Side-chain changes in a nanobody against a bacterial transcriptional activator domain-containing protein

The target was a bacterial transcriptional activator domain-containing protein from Gammaproteobacteria: MFAEHLKALDLARDGQWEASHEIVQAHSDSFSSLIHAYLHRVEGDQSNAAYWYRRADEEVCQLSPEAELLSLYERCAQAGI

The starting nanobody, numbered sequentially along its chain, was: QVQLQESGGGLVQAGSSLRLACAATGSDFSKYVFGWYRQAPGKQRGMVAIIISDDFTVYADSVKGRFTISRDNAKNTVYLQMNSLKPEDTATYYCHAVDTRLYYRSSSEAEYWGQGTQVTVSS

Folding the sequences together gives this model.
């Protein structure tokens, strides 16, 4: 499992937006970009979120923020990333 | 498509234990990721625990070491074992189910919530 991704998700879970953002901002892989998109979506910055979904090669998530976080944990767990 | 019903709440003294249950009916239980959330009056709803698989669970820091989420696929039920309860745990507890394969669909098609069960912890 990629420890940086899990740490970013745990920080986001706890409402520690800036700390989570700092982790994902330092990386350019697609899953870091997907978490980055999630962070901007939860803060309400839709255009910045859309940019990061594109960088992740994903469409904009339509689930609630709670459900998106669950989906990110599931993807992290299943892919070992 | 899935209906969720919570049970097991009540009024207890600090230090007590409770076990919440979330019974799922109406659809294939195995396709959902489940979680427990709680909301106290005047507060936002917050995550308590989620179960991705039997070997992957996530907890809020405030409940780690005290609460355990589990699922029983034979009974189509998700549990929350709550030990060492504190007055701060007082809230309505909600069960949440998500079909994460519907990532690009609306919430109303992918997510389901129970009606909630009240837990009140007196000091």
């Amino acid at each position: 499992m990629f420890a940086e991704h899990l740490k970013a998700l745990d920080l986001a879970r706890d409402g520690q937006w800036e700390a989570s953002h700092e982790i994902v901002q330092a990386h350019s892989d697609s899953f870091s970009s997907l978490i980055h998109a999630y962070l901007h979506r939860v803060e309400g910055d839709q255009s910045n979120a859309a940019y990061w979904y594109r960088r992740a090669d994903e469409e904009v998530c339509q689930l609630s923020p709670e459900a998106e976080l669950l989906s990110l944990y599931e993807r992290c767990a299943q892919a070992g990333i | 498509q899935v209906q969720l019903q919570e049970s097991g709440g009540g009024l207890v003294q600090a230090g007590s234990s409770l076990r919440l249950a979330c019974a799922a009916t109406g659809s294939d239980f195995s396709k959902y990721v489940f979680g427990w959330y709680r909301q106290a009056p005047g507060k936002q709803r917050g995550m308590v625990a989620i179960i991705i698989s039997d070997d992957f669970t996530v907890y809020a820091d405030s409940v780690k070491g005290r609460f355990t989420i589990s699922r029983d696929n034979a009974k189509n039920t998700v549990y929350l074992q709550m030990n060492s309860l504190k007055p701060e745990d007082t809230a309505t507890y909600y069960c949440h189910a998500v079909d994460t394969r519907l990532y690009y669909r609306s919430s109303s098609e992918a997510e389901y919530w129970g009606q909630g069960t009240q837990v009140t912890v007196s000091s």

All structures and effects described here were computed, not measured, and may not reflect real binding.

The S106P mutant was predicted to be a tighter binder than the starting design and became the reference, the best design so far. Both serine and proline at this CDR3 position only grazed target Q62. Nearby, binder Y103 gained contact with target R75, while binder S107 lost a hydrogen bond. Proline restricts the backbone, so it may have acted through the shape of the loop.

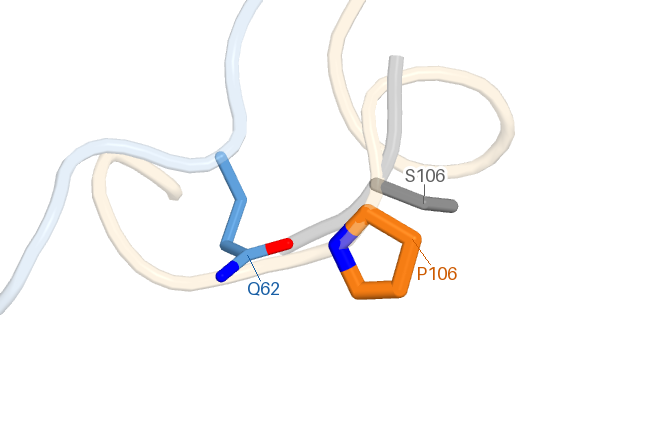
S106P beside target Q62, with the old side chain in gray, the new one in orange and the target in blue. Only one of the repeated predictions is pictured each time, with dashes for its possible hydrogen bonds; a bond that most other predictions lack is treated as absent in the text.

In the L102F mutant, predicted recognition of the target was far poorer than in the reference. Neither side chain at this CDR3 position did more than brush target L63, so direct contacts did not explain the loss. Binder Y103 shifted from target R75 to S71, hinting that the ring disturbed the loop.

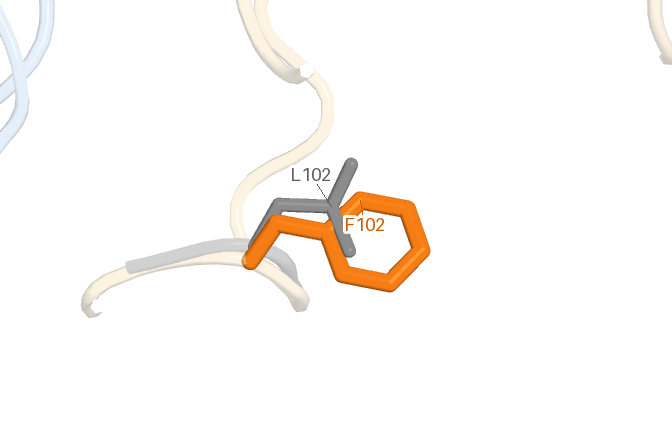
L102F, with no target residue close enough to be drawn.

With F56L and V98G in place, modelled binding fell sharply. In the reference, F56 in CDR2 lay against target Y73 and A77, and V98 in CDR3 against A67 and L70. The mutant could not be placed reliably on the target. Shrinking both hydrophobic side chains may have removed too much packing.

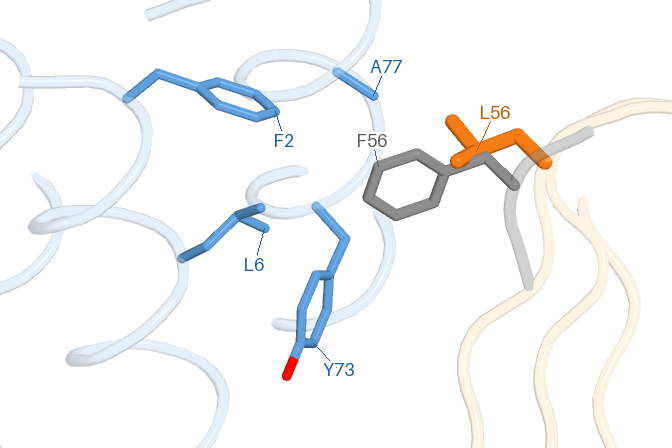
F56L with target F2, L6, Y73 and A77.

The V98A and L102W mutant was expected to bind much less tightly than the reference. Alanine hardly reached target A67 and L70, which valine had covered, and tryptophan remained at the fringe of target L63. Since an aromatic ring at 102 had already fared badly alone, alanine could not take all the blame.

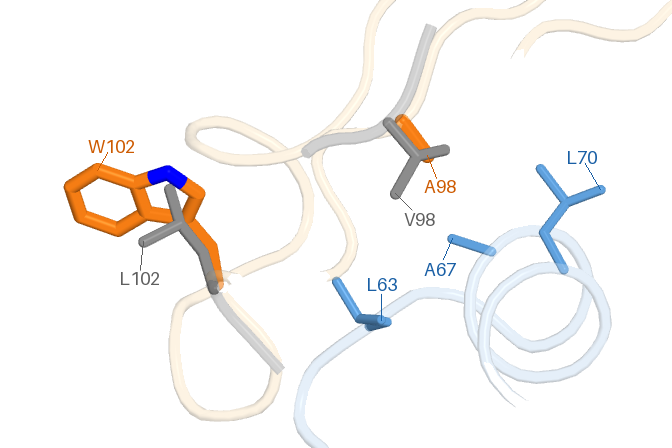
V98A and L102W with target L63, A67 and L70.

T100K gave a far looser binder in the prediction. Threonine in CDR3 had packed against target S71 and E74 and hydrogen-bonded to E74. Lysine kept the E74 packing but formed no salt bridge, and binder Y103 lost its backbone hydrogen bond to target Q62. The site apparently suited a compact side chain better than a long one of complementary charge.

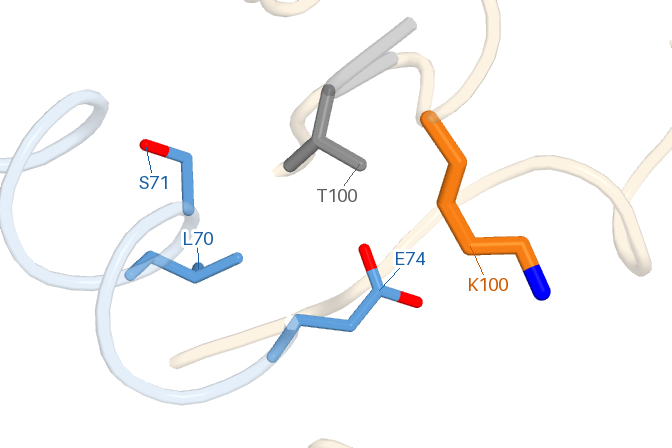
T100K with target L70, S71 and E74.

In the V58Y and S107N mutant, computed recognition was much poorer. Tyrosine in CDR2 extended valine's contact with target Y73 to L6 and A77, whereas asparagine in CDR3 gave up serine's contact with target L63. Wider coverage at 58 did not make the pair favorable, though either change could have caused the loss.

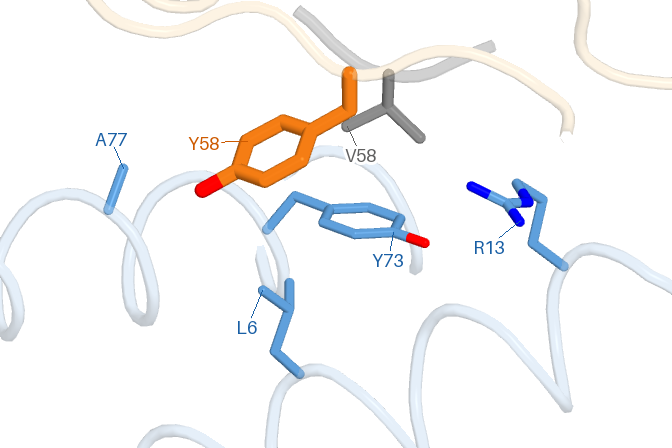
V58Y with target L6, R13, Y73 and A77.

With V58R and H96L in place, predicted binding rose, and this mutant became the reference. Arginine kept the contact with target Y73, reached L6 and formed a salt bridge with D10, despite lying near the positive R13. Leucine in CDR3 retained histidine's contacts with target E66 and A67 and added the hydrophobic L70. Both changes made chemical sense, but their contributions could not be separated.

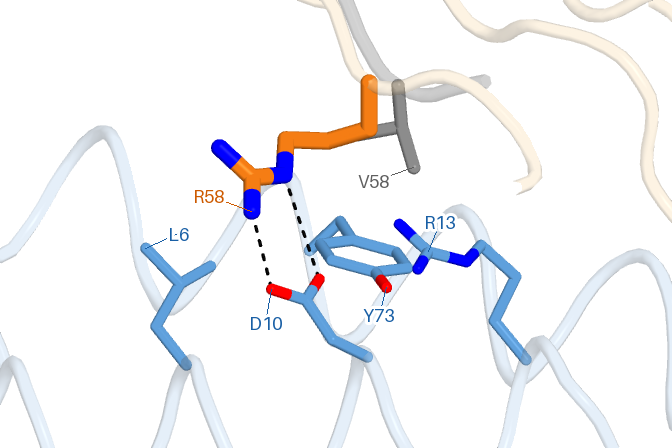
V58R with target L6, D10, R13 and Y73.

The V98L and R105S mutant was expected to bind more tightly than that reference and replaced it. Valine had touched target A67 and L70, whereas the longer leucine spanned L63, L70 and S71. Position 105 in CDR3 stayed peripheral. Binder Y103 gained a hydrogen bond to target E74, and framework M47 reached target L70. Better hydrophobic filling was a plausible cause, although neither change was tested alone.

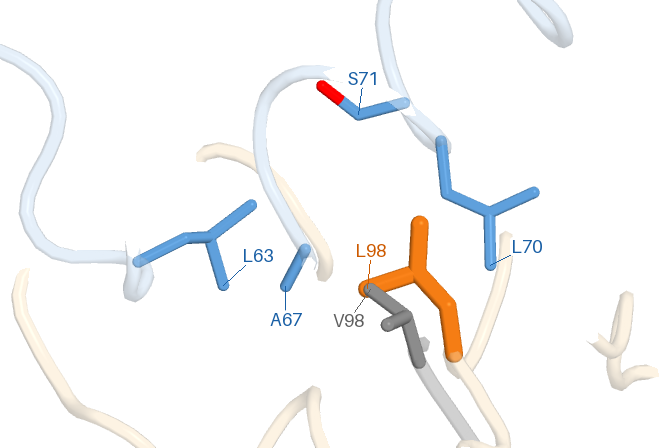
V98L with target L63, A67, L70 and S71.

The I52V mutant was predicted to be on par with the reference, which was retained. Shortening this CDR2 side chain preserved its contact with target E74 but lost that with Y73. Binder F56 picked up Y73, perhaps compensating.

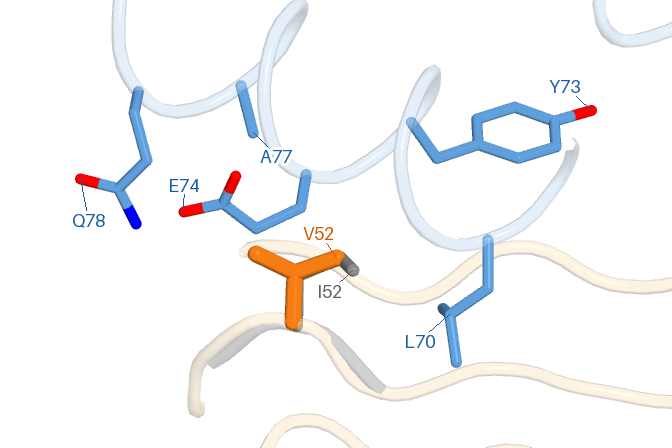
I52V with target L70, Y73, E74, A77 and Q78.

In the G35R mutant, modelled recognition was far poorer. Glycine in CDR1 had lain just within reach of target L70, and with arginine no dependable binding arrangement emerged. There was probably no room for a long, charged side chain facing this hydrophobic part of the target helix.

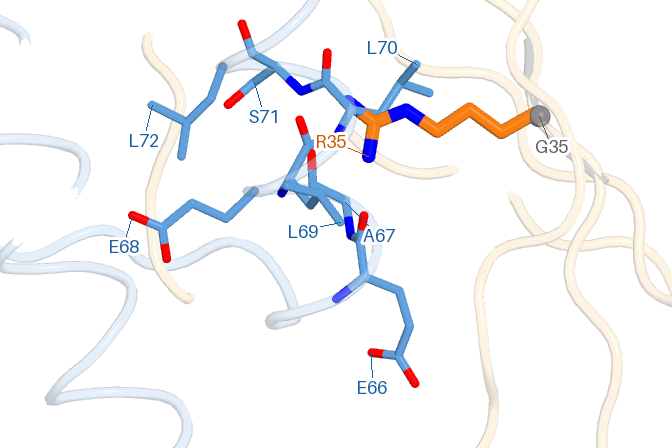
G35R laid onto the reference pose, with target residues E66 through L72.

With F56Y and L98D in place, computed binding dropped steeply. Tyrosine touched target A77 just as phenylalanine had. Aspartate kept target L70 and hydrogen-bonded to S71 but lost L63, and the salt bridge from framework R45 to target E66 disappeared. Placing a charge among leucines was the likelier cause, though it was not isolated.

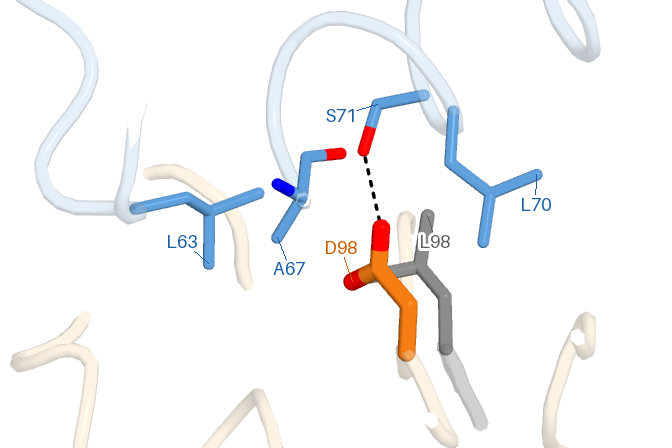
L98D with target L63, A67, L70 and S71.

The R58Y and T100K mutant was expected to bind less tightly than the reference. Tyrosine preserved arginine's packing against target L6 and Y73 but not the salt bridge to D10. Lysine scarcely reached target E74, on which threonine had rested. T100K had been unfavorable alone, so the cost of losing the bridge remained uncertain.

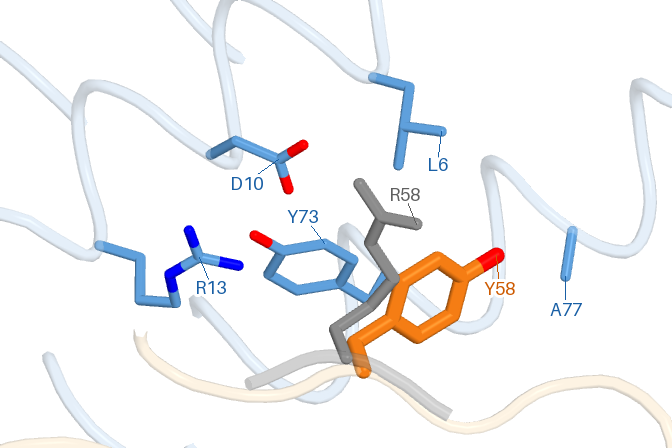
R58Y with target L6, D10, R13, Y73 and A77.

Combining F56L and R58L likewise gave a looser binder in the prediction. Leucine at 56 still met target A77, but leucine at 58 kept only Y73, losing L6 and the D10 salt bridge. This suggested that hydrophobic character was not enough at 58, although the missing ring at 56 may also have mattered.

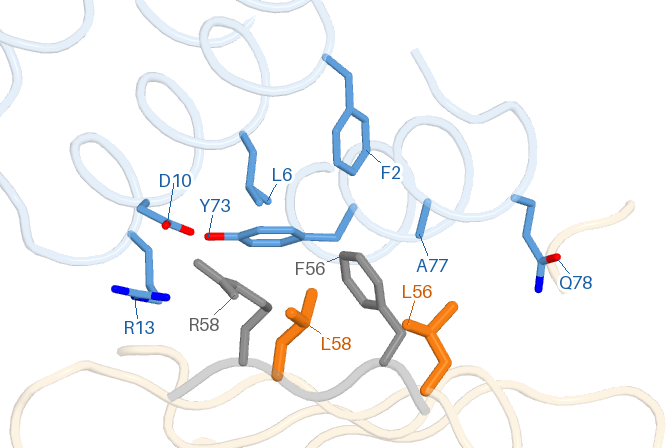
F56L and R58L with target F2, L6, D10, R13, Y73, A77 and Q78.

In the R58K and A110S mutant, predicted recognition was intact, and the reference stayed unchanged. Lysine reproduced arginine's packing against target L6 and Y73 and its salt bridge to D10. Position 110 in CDR3 only skimmed target L63, before and after. Either long, positive side chain therefore seemed to serve at 58.

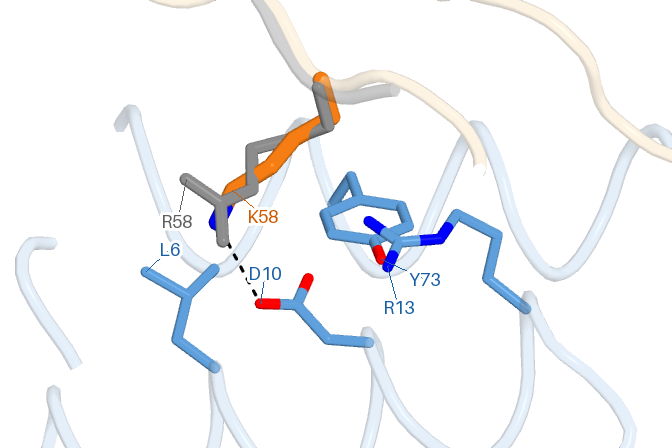
R58K with target L6, D10, R13 and Y73.

With F56W and R58Y in place, modelled binding fell sharply. Tryptophan added target Y73 to the A77 contact, and tyrosine traded the salt bridge for hydrogen bonds to target D10 and R13. Meanwhile binder V33 lost target E74 and binder I52 lost target Y73. The bulky rings may have displaced their neighbors, and neutral hydrogen bonds may have been a poor substitute for paired charges.

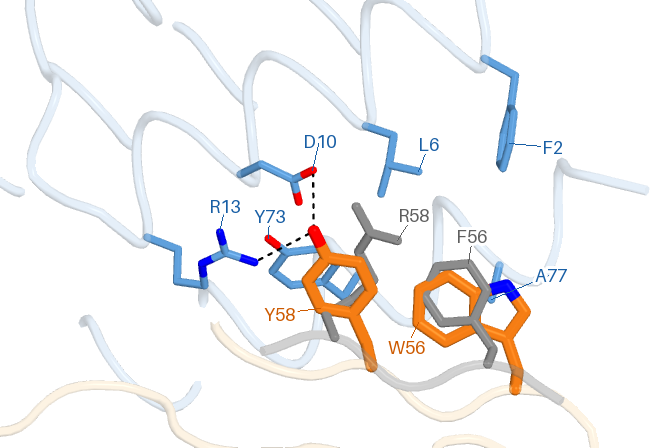
F56W and R58Y with target F2, L6, D10, R13, Y73 and A77.

The V33Y and L96G mutant was expected to bind far less tightly than the reference. V33 in CDR1 had rested on target L70 and E74, and L96 on A67 and L70. The mutant had no convincing placement on the target. Crowding from tyrosine, a cavity left by glycine, or both could have spoiled the fit around L70.

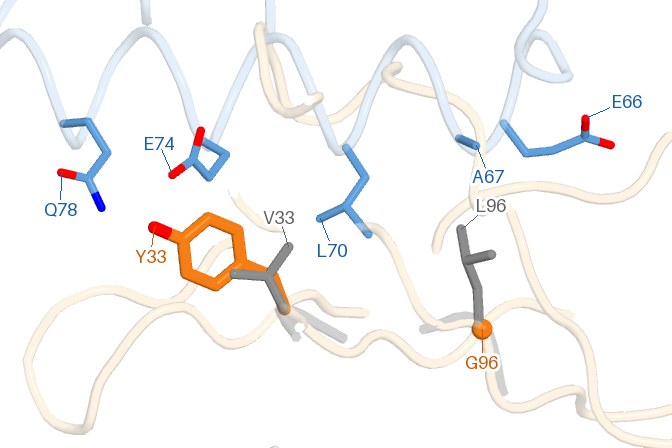
V33Y and L96G laid onto the reference pose, with target E66, A67, L70, E74 and Q78.

The V33T and P106S mutant was predicted to match the reference and was not carried forward. Threonine, shaped much like valine, kept target L70 but lost E74. The restored serine made no lasting target contact, so proline's earlier advantage was not evident in this combination.

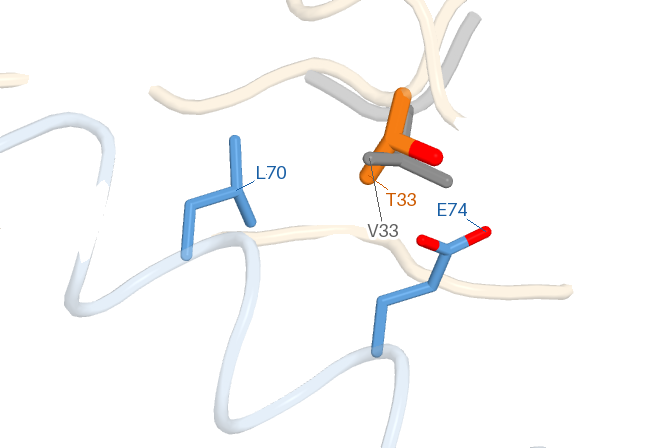
V33T with target L70 and E74.

In the P106Q mutant, computed recognition was also preserved, and the reference stood. Glutamine gave up proline's marginal contact with target Q62, and nothing else shifted. Whatever proline had first contributed, the loop no longer seemed to need it.

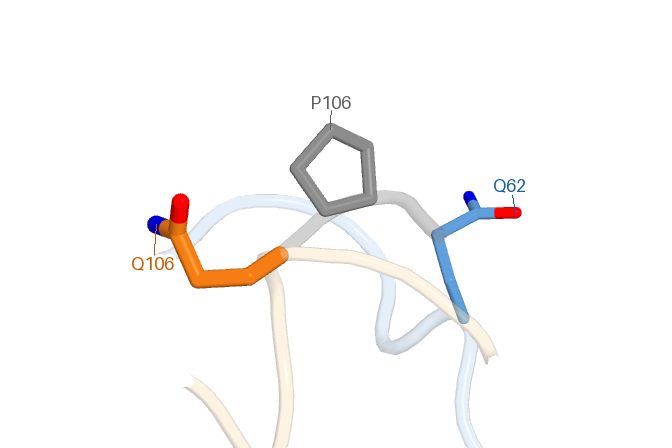
P106Q with target Q62.

With V33E and L98F in place, predicted binding fell steeply. Glutamate kept target L70 but set its negative charge beside target E74, and binder Y103 lost its hydrogen bond to that residue. Phenylalanine touched target L63, L70 and S71, as leucine had. Charge repulsion was a plausible cause, though the larger ring may have contributed.

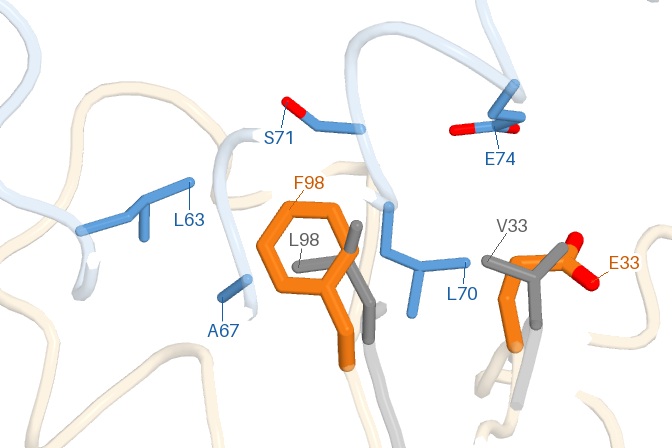
V33E and L98F with target L63, A67, L70, S71 and E74.

The best design overall carried V58R, H96L, V98L, R105S and S106P. It had a confidently modelled interface and was predicted to bind far better than the starting nanobody: QVQLQESGGGLVQAGSSLRLACAATGSDFSKYVFGWYRQAPGKQRGMVAIIISDDFTRYADSVKGRFTISRDNAKNTVYLQMNSLKPEDTATYYCLALDTRLYYSPSSEAEYWGQGTQVTVSS

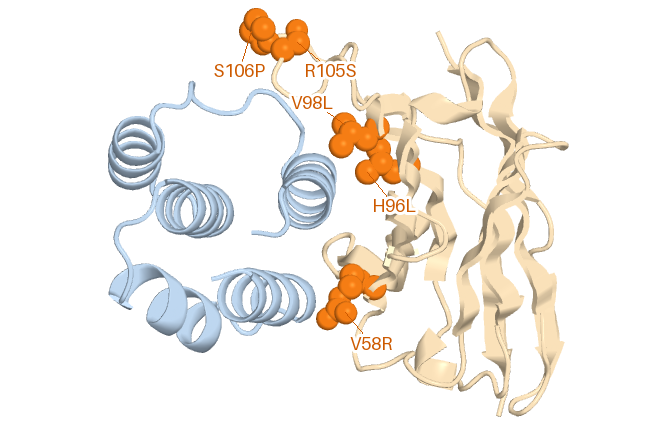
The final complex, with the target in pale blue, the binder in pale orange and side chains that differ from the start as orange spheres.

The predictions favored a binder that covered target L70 and Y73 with medium-sized hydrophobic side chains. These included leucines at binder positions 96 and 98, valine or the similarly shaped threonine at 33, and isoleucine or valine at 52, with glycine leaving room at 35. At 58 they favored arginine or lysine, able to lie along target L6 and Y73 and pair with D10. Phenylalanine at 56, threonine at 100 and leucine at 102 were best left alone, whereas 106 proved tolerant in the improved design.

Binder residues that were never varied completed the modelled interface. M47 and I50 added packing against target L70 and Y73, R45 paired with target E66, D61 paired with target R13, Y103 held target E74, and E111 hydrogen-bonded to target S64.

The clearest changes to avoid, each predicted to be harmful alone, were arginine at 35, lysine at 100 and phenylalanine at 102. Paired changes also argued, less directly, against acidic or aromatic residues at 33 and 98, very small ones at 96 and 98, and uncharged ones at 58.